# Shaping a minibinder against a DUF1801 protein

Our target is a DUF1801 domain-containing protein from Bacteroidota, and the sequence we use may be just one domain of it. The site is a stretch of beta strands with their neighboring loops, where aromatic side chains lie among lysines and arginines.

Here is the target: MKTTLEAYYTKQPEAIRECLLALKAIVLRLDARITHVRKFQIPFFYLGNRKLAFLWVNRKKLLFGFVTDKSVLPQQEGTRKRNHFETIEINPDEDIPQEYIVARLQALITLYDECDGGMCQTAYPL

And here is our starting minibinder, 63 residues long: DEYEERVREFFENATDEDFERLGWDEMEEDDEPFLLEDKNGNAWLVPAKSAEQAERRFRRALQ

This is the structural model for those sequences.
Amino acid sequence: MKTTLEAYYTKQPEAIRECLLALKAIVLRLDARITHVRKFQIPFFYLGNRKLAFLWVNRKKLLFGFVTDKSVLPQQEGTRKRNHFETIEINPDEDIPQEYIVARLQALITLYDECDGGMCQTAYPL
Amino acid sequence: DEYEERVREFFENATDEDFERLGWDEMEEDDEPFLLEDKNGNAWLVPAKSAEQAERRFRRALQ
Repeated sequence: MKTTLEAYYTKQPEAIRECLLALKAIVLRLDARITHVRKFQIPFFYLGNRKLAFLWVNRKKLLFGFVTDKSVLPQQEGTRKRNHFETIEINPDEDIPQEYIVARLQALITLYDECDGGMCQTAYPL
Repeated sequence: DEYEERVREFFENATDEDFERLGWDEMEEDDEPFLLEDKNGNAWLVPAKSAEQAERRFRRALQ
């Protein structure tokens, strides 16, 4: 069976699908460089080669994930490098917390641009 | 809910290699995520069609 990015959206129940499409639009409007692909078989957003965000429907619950890409995080001594994932649950029957999502993603985009400008190979962690 | 908290813990700690070892790149439309624990009590989400399949993938991935 062919699994495409579009298929992920179209297989969802209507309320969840409409919410997912709204979230997609919110993310893609932030920066023209943002790309949208299926990674690990779930919808991911990238800024260049860095992970930025993802969407995942699990047991009829919608999760929106913020990703701080491993390329801008401090590497722990002797350990594997990992992305930092933070998730929030989005209730499709309630208003999307758009201002919060936009603020978090804009901070990530700024961080990624600062690293590309030669500021650091690792971001200052919180 | 305990299940949802464990799911968030998995995402917060997983590396790209963990997703790959657990078979996420091969996840099919009718797979379900199964929550399994290692001997240290860490939570892992393993996509599979059954609990038995998930356990086999889990054991192989964590050898």

Keep in mind that every structure and binding outcome here comes from a model, and none has been measured.

At the outset, the binder's first helix lies across the target's Phe54, Trp56 and Phe85. Its second helix and the following loop meet the target's Phe40, and two binder strands reach the target's Trp56. At each step, a script changes the best design so far, and we compare the result with that design.

## The loop and the first helix

We begin with Asp25Leu + Trp44Phe, and the predicted change in binding is a large decrease. The binder's Asp25, in the loop, rests against the target's Phe40 and hydrogen-bonds to its backbone, while its own backbone bonds to the target's Gln41. Binder Trp44 has no lasting contact with the target. The model cannot place this variant reliably, and we cannot separate the two changes.

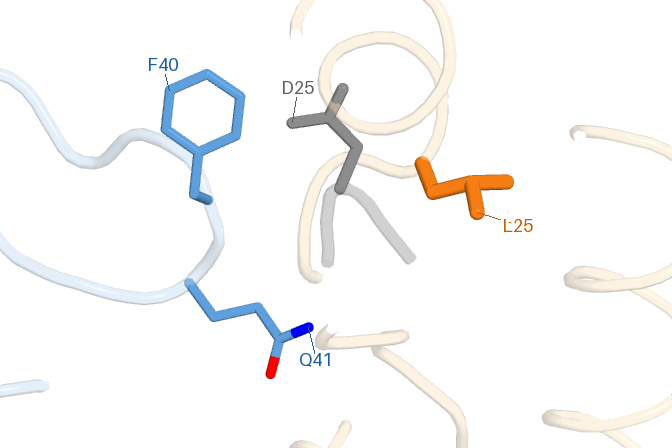
Asp25Leu beside target Phe40 and Gln41, with the old side chain in gray, the new one in orange and target residues in blue. In every panel, a dashed line is a polar contact in that particular model; only those that persist from model to model count as bonds in the text.

Predicted affinity following Asp25Ile alone turns out far lower. Again the placement is uncertain, so changing this position is enough to unsettle the complex. Isoleucine has neither aspartate's charge nor its hydrogen-bonding side chain, which suggests that this spot wants something polar, even next to the target's Phe40 ring.

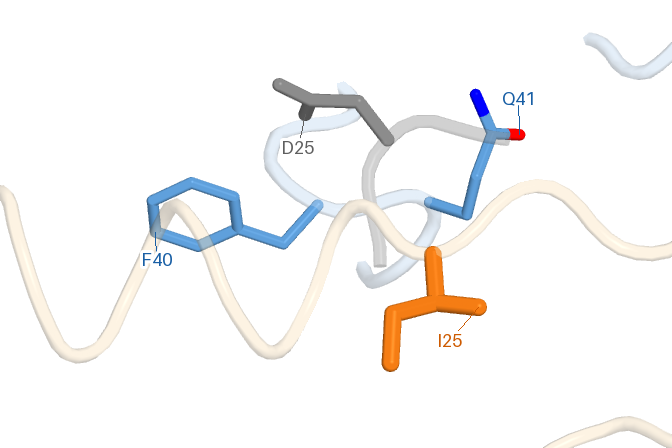
Asp25Ile, laid onto the earlier design's pose, near target Phe40 and Gln41.

Val7Thr, in the first helix, is likely a wash for predicted binding. Threonine has nearly the shape of valine and leans on the target's Trp56 just as valine does. The contact seems to tolerate a hydroxyl, but we keep valine.

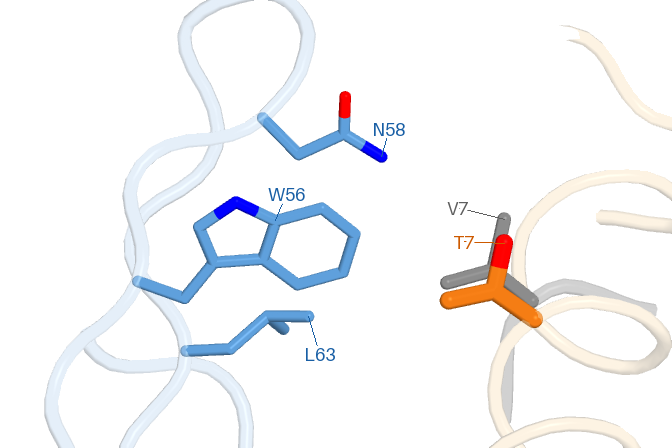
Val7Thr with target Trp56, Asn58 and Leu63.

For Asn13Ser, the model predicts essentially no change in binding. Asn13, at the end of the first helix, hydrogen-bonds to the target's Arg82, whereas the shorter serine only grazes it. Those bonds apparently add little, perhaps because water can satisfy the arginine just as well. Asparagine stays.

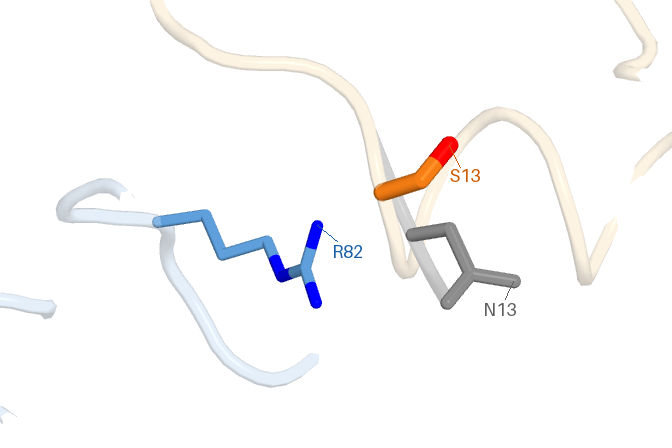
Asn13Ser beside target Arg82.

Computed affinity after Trp24Val turns out much lower. The binder's Trp24 reaches from the loop to both Phe40 and Trp56 of the target. With valine, the model finds no convincing arrangement, plausibly because so small a side chain cannot span the two rings. We stay with the starting design.

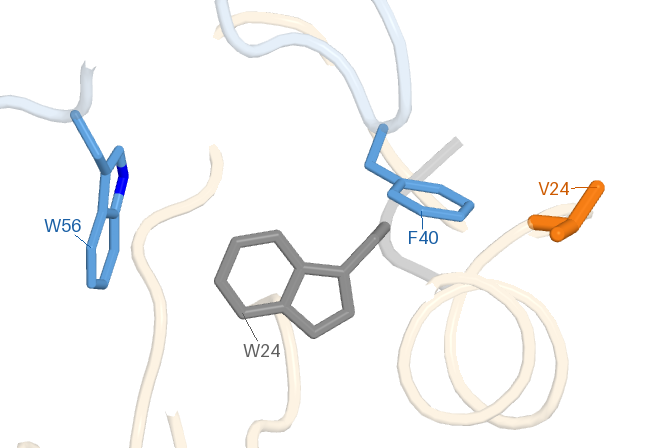
Trp24Val, laid onto the earlier design's pose, with target Phe40 and Trp56.

## Around the target's Trp56 and Phe40

Pro33Tyr is likely an improvement in predicted binding, and it becomes the best design so far. Proline, in the binder's first strand, simply rests on the target's Trp56. Tyrosine keeps that contact, adds a hydrogen bond to it and reaches the target's Asn58. A ring with a polar tip seems well suited to this partly polar patch. Nearby, binder Trp24 now touches target Ile42, although binder Asp25 loses its bond to the target's Phe40 backbone.

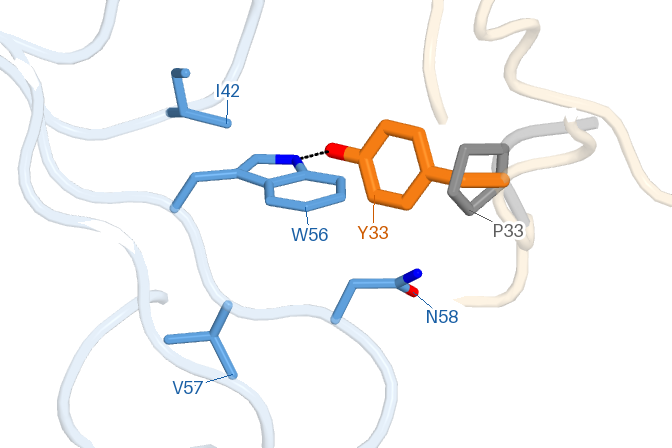
Pro33Tyr among target Ile42, Trp56, Val57 and Asn58.

For Glu20Ile, in the second helix, the predicted change in binding is negligible. Both side chains merely brush the target's Phe40. A greasier residue presumably gains little when it buries so little surface, and we keep glutamate.

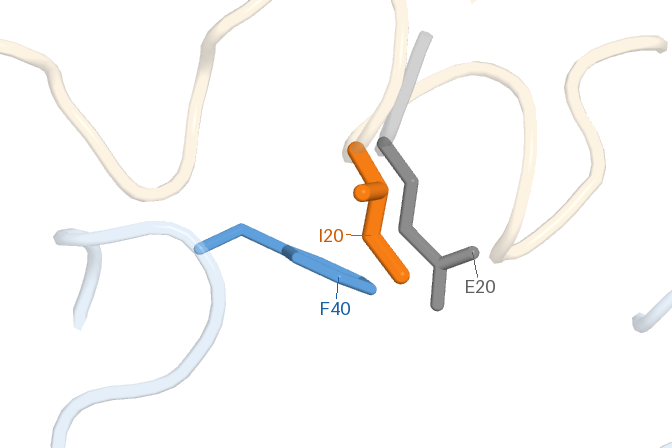
Glu20Ile near target Phe40.

Modelled affinity following Asp25Glu turns out about the same. By now, binder Asp25 holds only its backbone bond to the target's Gln41. The longer glutamate keeps that bond, restores the contact and backbone hydrogen bond with target Phe40, and forms a salt bridge with target Lys39. The extra contacts bring no clear gain, so we keep aspartate, but a second acid evidently fits where isoleucine does not.

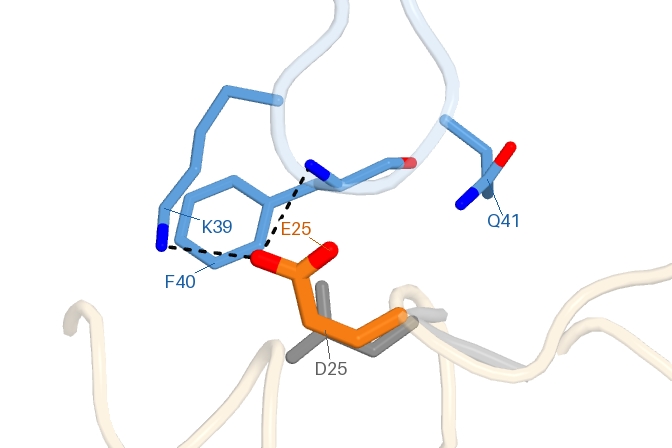
Asp25Glu with target Lys39, Phe40 and Gln41.

Phe11Trp is predicted to be an improvement, and we carry it forward. From the first helix, phenylalanine contacts the target's Phe54, Trp56, Leu63 and Thr87. Tryptophan gives up Leu63 but reaches Ile42 and Phe85, so the larger ring probably fills this broad hydrophobic patch more fully. The binder's Trp24 lets go of target Ile42, and its Tyr3 gains a hydrogen bond to target Arg59.

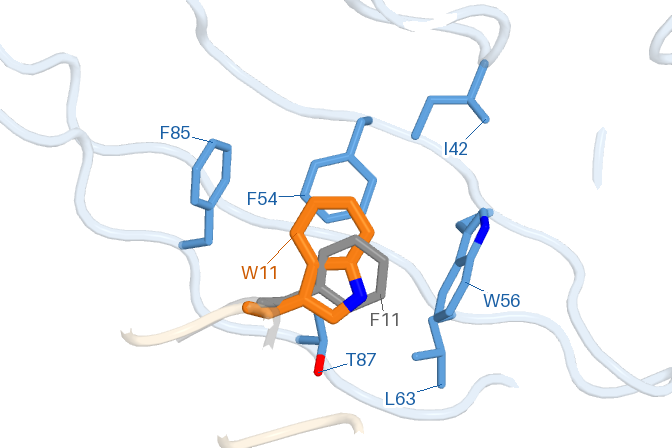
Phe11Trp among target Ile42, Phe54, Trp56, Leu63, Phe85 and Thr87.

## The second helix and the strands

For Asp18Ala, we see no real change in predicted binding. Binder Asp18 now only skims the target's Arg80, and alanine makes no lasting contact. Elsewhere, binder Asp16 loses its links to target Lys70 and Asn83, while binder Asp25 regains its hold on target Phe40. Position 18 looks peripheral, and we leave it alone.

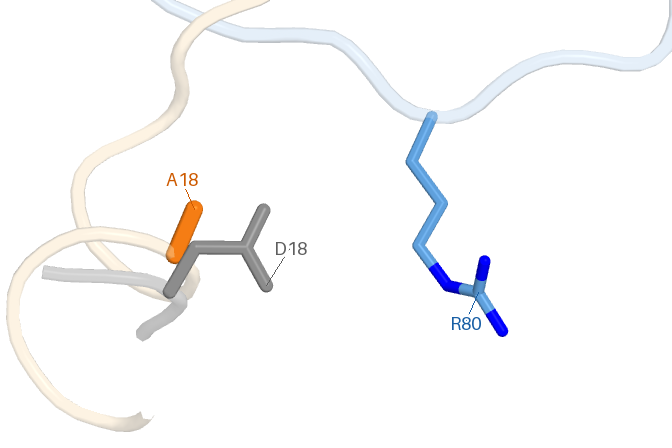
Asp18Ala near target Arg80.

Predicted affinity following Glu12Val + Tyr33Arg turns out far lower. Binder Glu12 has only glancing contact with the target's Arg82 and Phe85, whereas Tyr33 is well seated against the target's Trp56 and Asn58. The variant has no trustworthy placement. Losing the tyrosine is the natural suspect, though valine, which is less comfortable in a helix, could contribute.

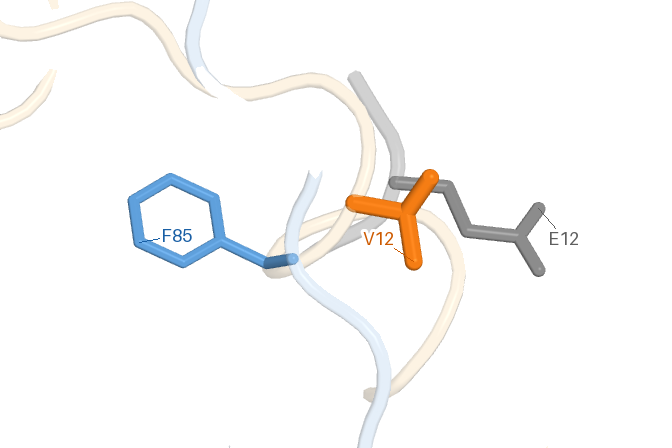
Glu12Val, laid onto the earlier design's pose, beside target Phe85.

Asp18Gln + Tyr33Arg is likely a major setback for predicted binding, again without a dependable complex. Binder position 18 hardly meets the target's Arg80 and tolerates alanine, so suspicion grows around the shared change. Arginine removes a ring and brings positive charge near the target's Arg59. Still, we never see Tyr33Arg alone, and we drop both pairs.

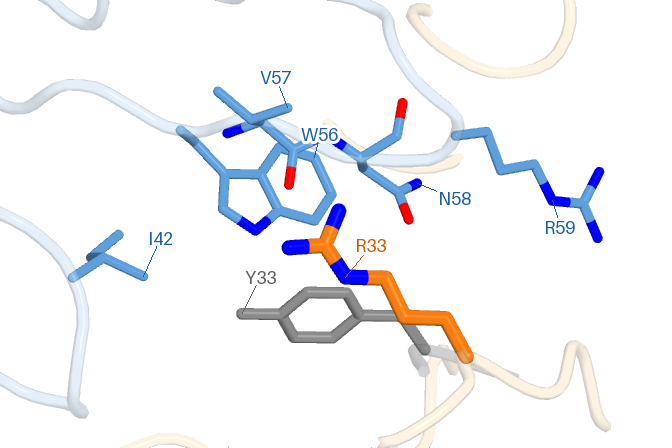
Tyr33Arg, laid onto the earlier design's pose, with target Ile42, Trp56, Val57, Asn58 and Arg59.

For Phe19Tyr + Leu45Phe, the computed change in binding is a large decrease. Binder Phe19, in the second helix, touches both Phe40 and Phe85 of the target, and tyrosine keeps only Phe40. In the second strand, phenylalanine meets the target's Trp56 as leucine does. The added hydroxyl may be unwelcome, or the larger strand residue may crowd its neighbors; this pair cannot tell us which.

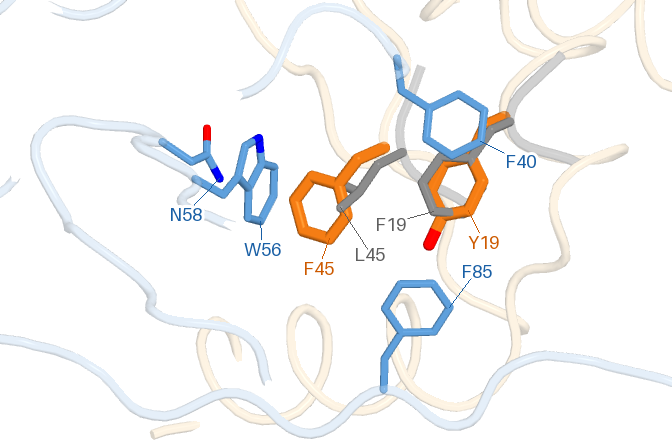
Phe19Tyr + Leu45Phe with target Phe40, Trp56, Asn58 and Phe85.

## The charged rim and its aromatic neighbors

Predicted affinity following Glu4Met turns out essentially unchanged. Glutamate, early in the first helix, forms a salt bridge with the target's Lys61 but also sits near the target's like-charged Glu89. Methionine lies against target Lys61 and Leu63 instead, and binder Asp1 takes over the salt bridge. The exchanges seem to balance, and glutamate stays.

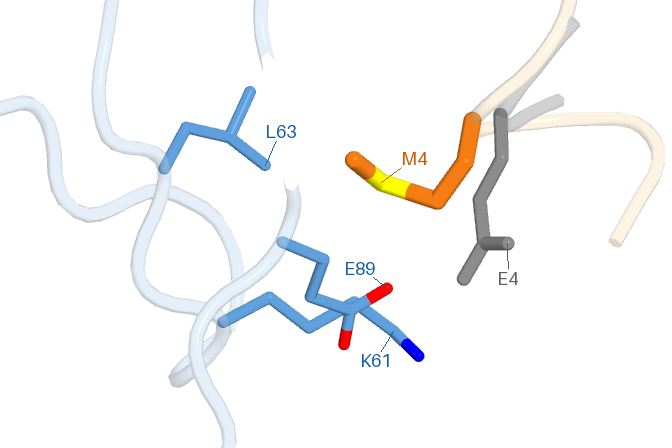
Glu4Met with target Lys61, Leu63 and Glu89.

Asp16Val is likely a serious setback in modelled affinity. At the start of the second helix, aspartate forms salt bridges with the target's Lys51 and Lys70 and hydrogen-bonds to its Asn83. Valine retains only a contact with target Phe40. Since the Lys70 and Asn83 links disappear harmlessly with Asp18Ala, the bridge to Lys51 may be the one that matters most.

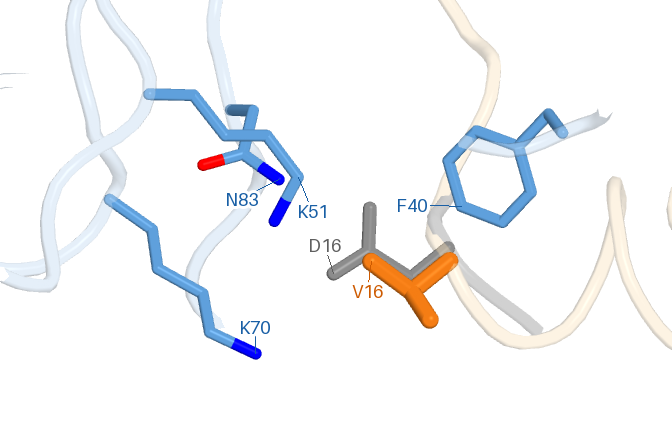
Asp16Val among target Phe40, Lys51, Lys70 and Asn83.

For Phe19His, the model predicts a steep decrease in binding and cannot settle on a placement. Histidine is smaller and more polar than the phenylalanine that contacts the target's Phe40 and Phe85. Together with the tyrosine variant, this suggests that the position wants a fully nonpolar ring, so Phe19 remains.

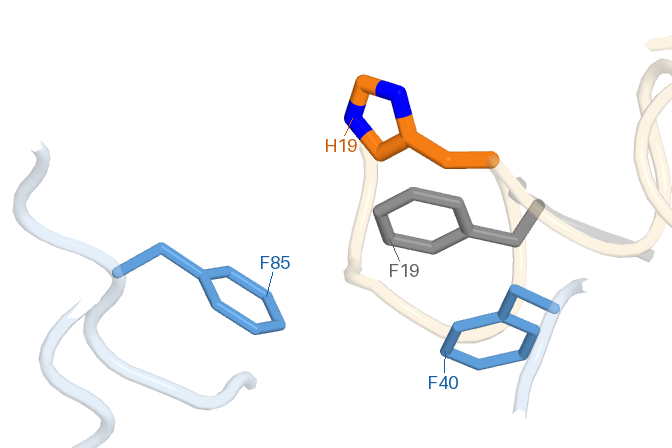
Phe19His, laid onto the earlier design's pose, with target Phe40 and Phe85.

Predicted affinity following Asp25Glu + Asn42Arg turns out higher, making this the best design so far. Glutamate again bridges to the target's Lys39 and bonds to the target's Phe40 backbone. Binder position 42, in the second strand, has no lasting target contact as either residue. Elsewhere, binder Glu12 and Thr15 engage target Lys81, while binder Asp16 loses target Phe40 and Lys70. Asp25Glu alone is neutral in the earlier design without Trp11, so we cannot credit either change, and the contacts do not explain what arginine might add.

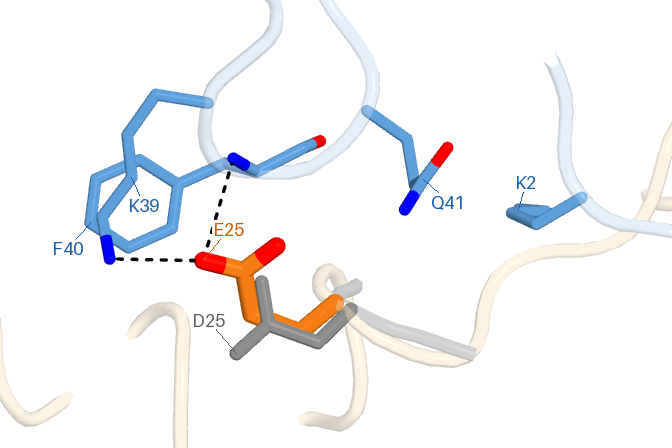
Asp25Glu with target Lys2, Lys39, Phe40 and Gln41.

Glu29Asp is likely a wash in predicted affinity. The binder's loop glutamate has no persistent partner on the target, whereas aspartate forms a salt bridge with the target's Lys11. An exposed ion pair at the edge may be worth little in water, and we keep glutamate.

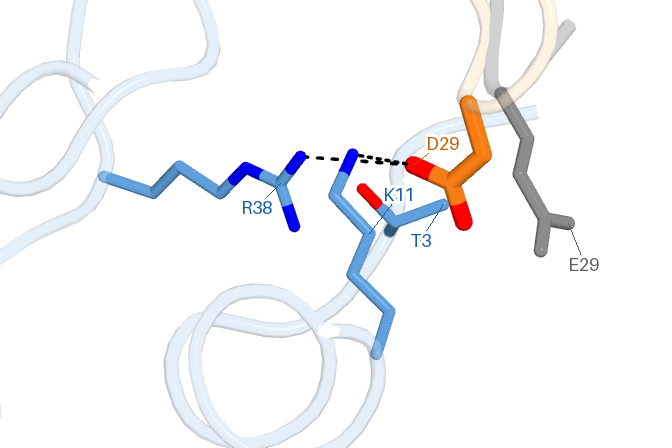
Glu29Asp near target Thr3, Lys11 and Arg38.

## The whole interface

The best design overall carries Phe11Trp + Asp25Glu + Pro33Tyr + Asn42Arg. It is predicted to bind far better than the starting design, and the model is confident about its interface.

Here is its sequence: DEYEERVREFWENATDEDFERLGWEEMEEDDEYFLLEDKNGRAWLVPAKSAEQAERRFRRALQ

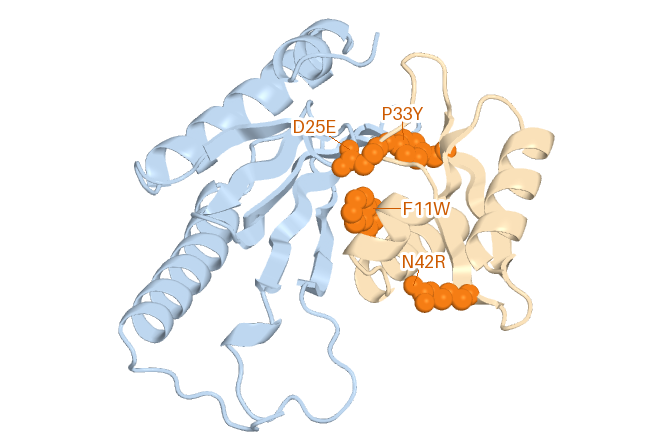
The final complex, with the target in pale blue, the binder in pale orange and side chains that differ from the start as orange spheres.

So what does this target want? The predictions favor an aromatic center. On the binder, that means tryptophan at 11 to cover the target's Ile42, Phe54, Trp56 and Phe85, and tryptophan at 24 to span the target's Phe40 and Trp56. It also means phenylalanine at 19 against target Phe40 and Phe85, and tyrosine at 33 to combine ring contact with a hydrogen bond at target Trp56. Binder Val7 and Leu45 complete the cover over that tryptophan.

Around this center, the predictions favor acids facing the target's lysines: aspartate at binder position 16 for Lys51, and aspartate or glutamate at 25, with glutamate reaching Lys39. Binder positions 4, 13, 18, 20 and 29 tolerate the single changes tried, and an extra contact there is no promise of a gain.

The predictions argue against branched hydrophobic residues at 16 or 25, against shrinking Trp24 and against a more polar ring at 19. On the evidence of paired changes only, they also discourage arginine at 33.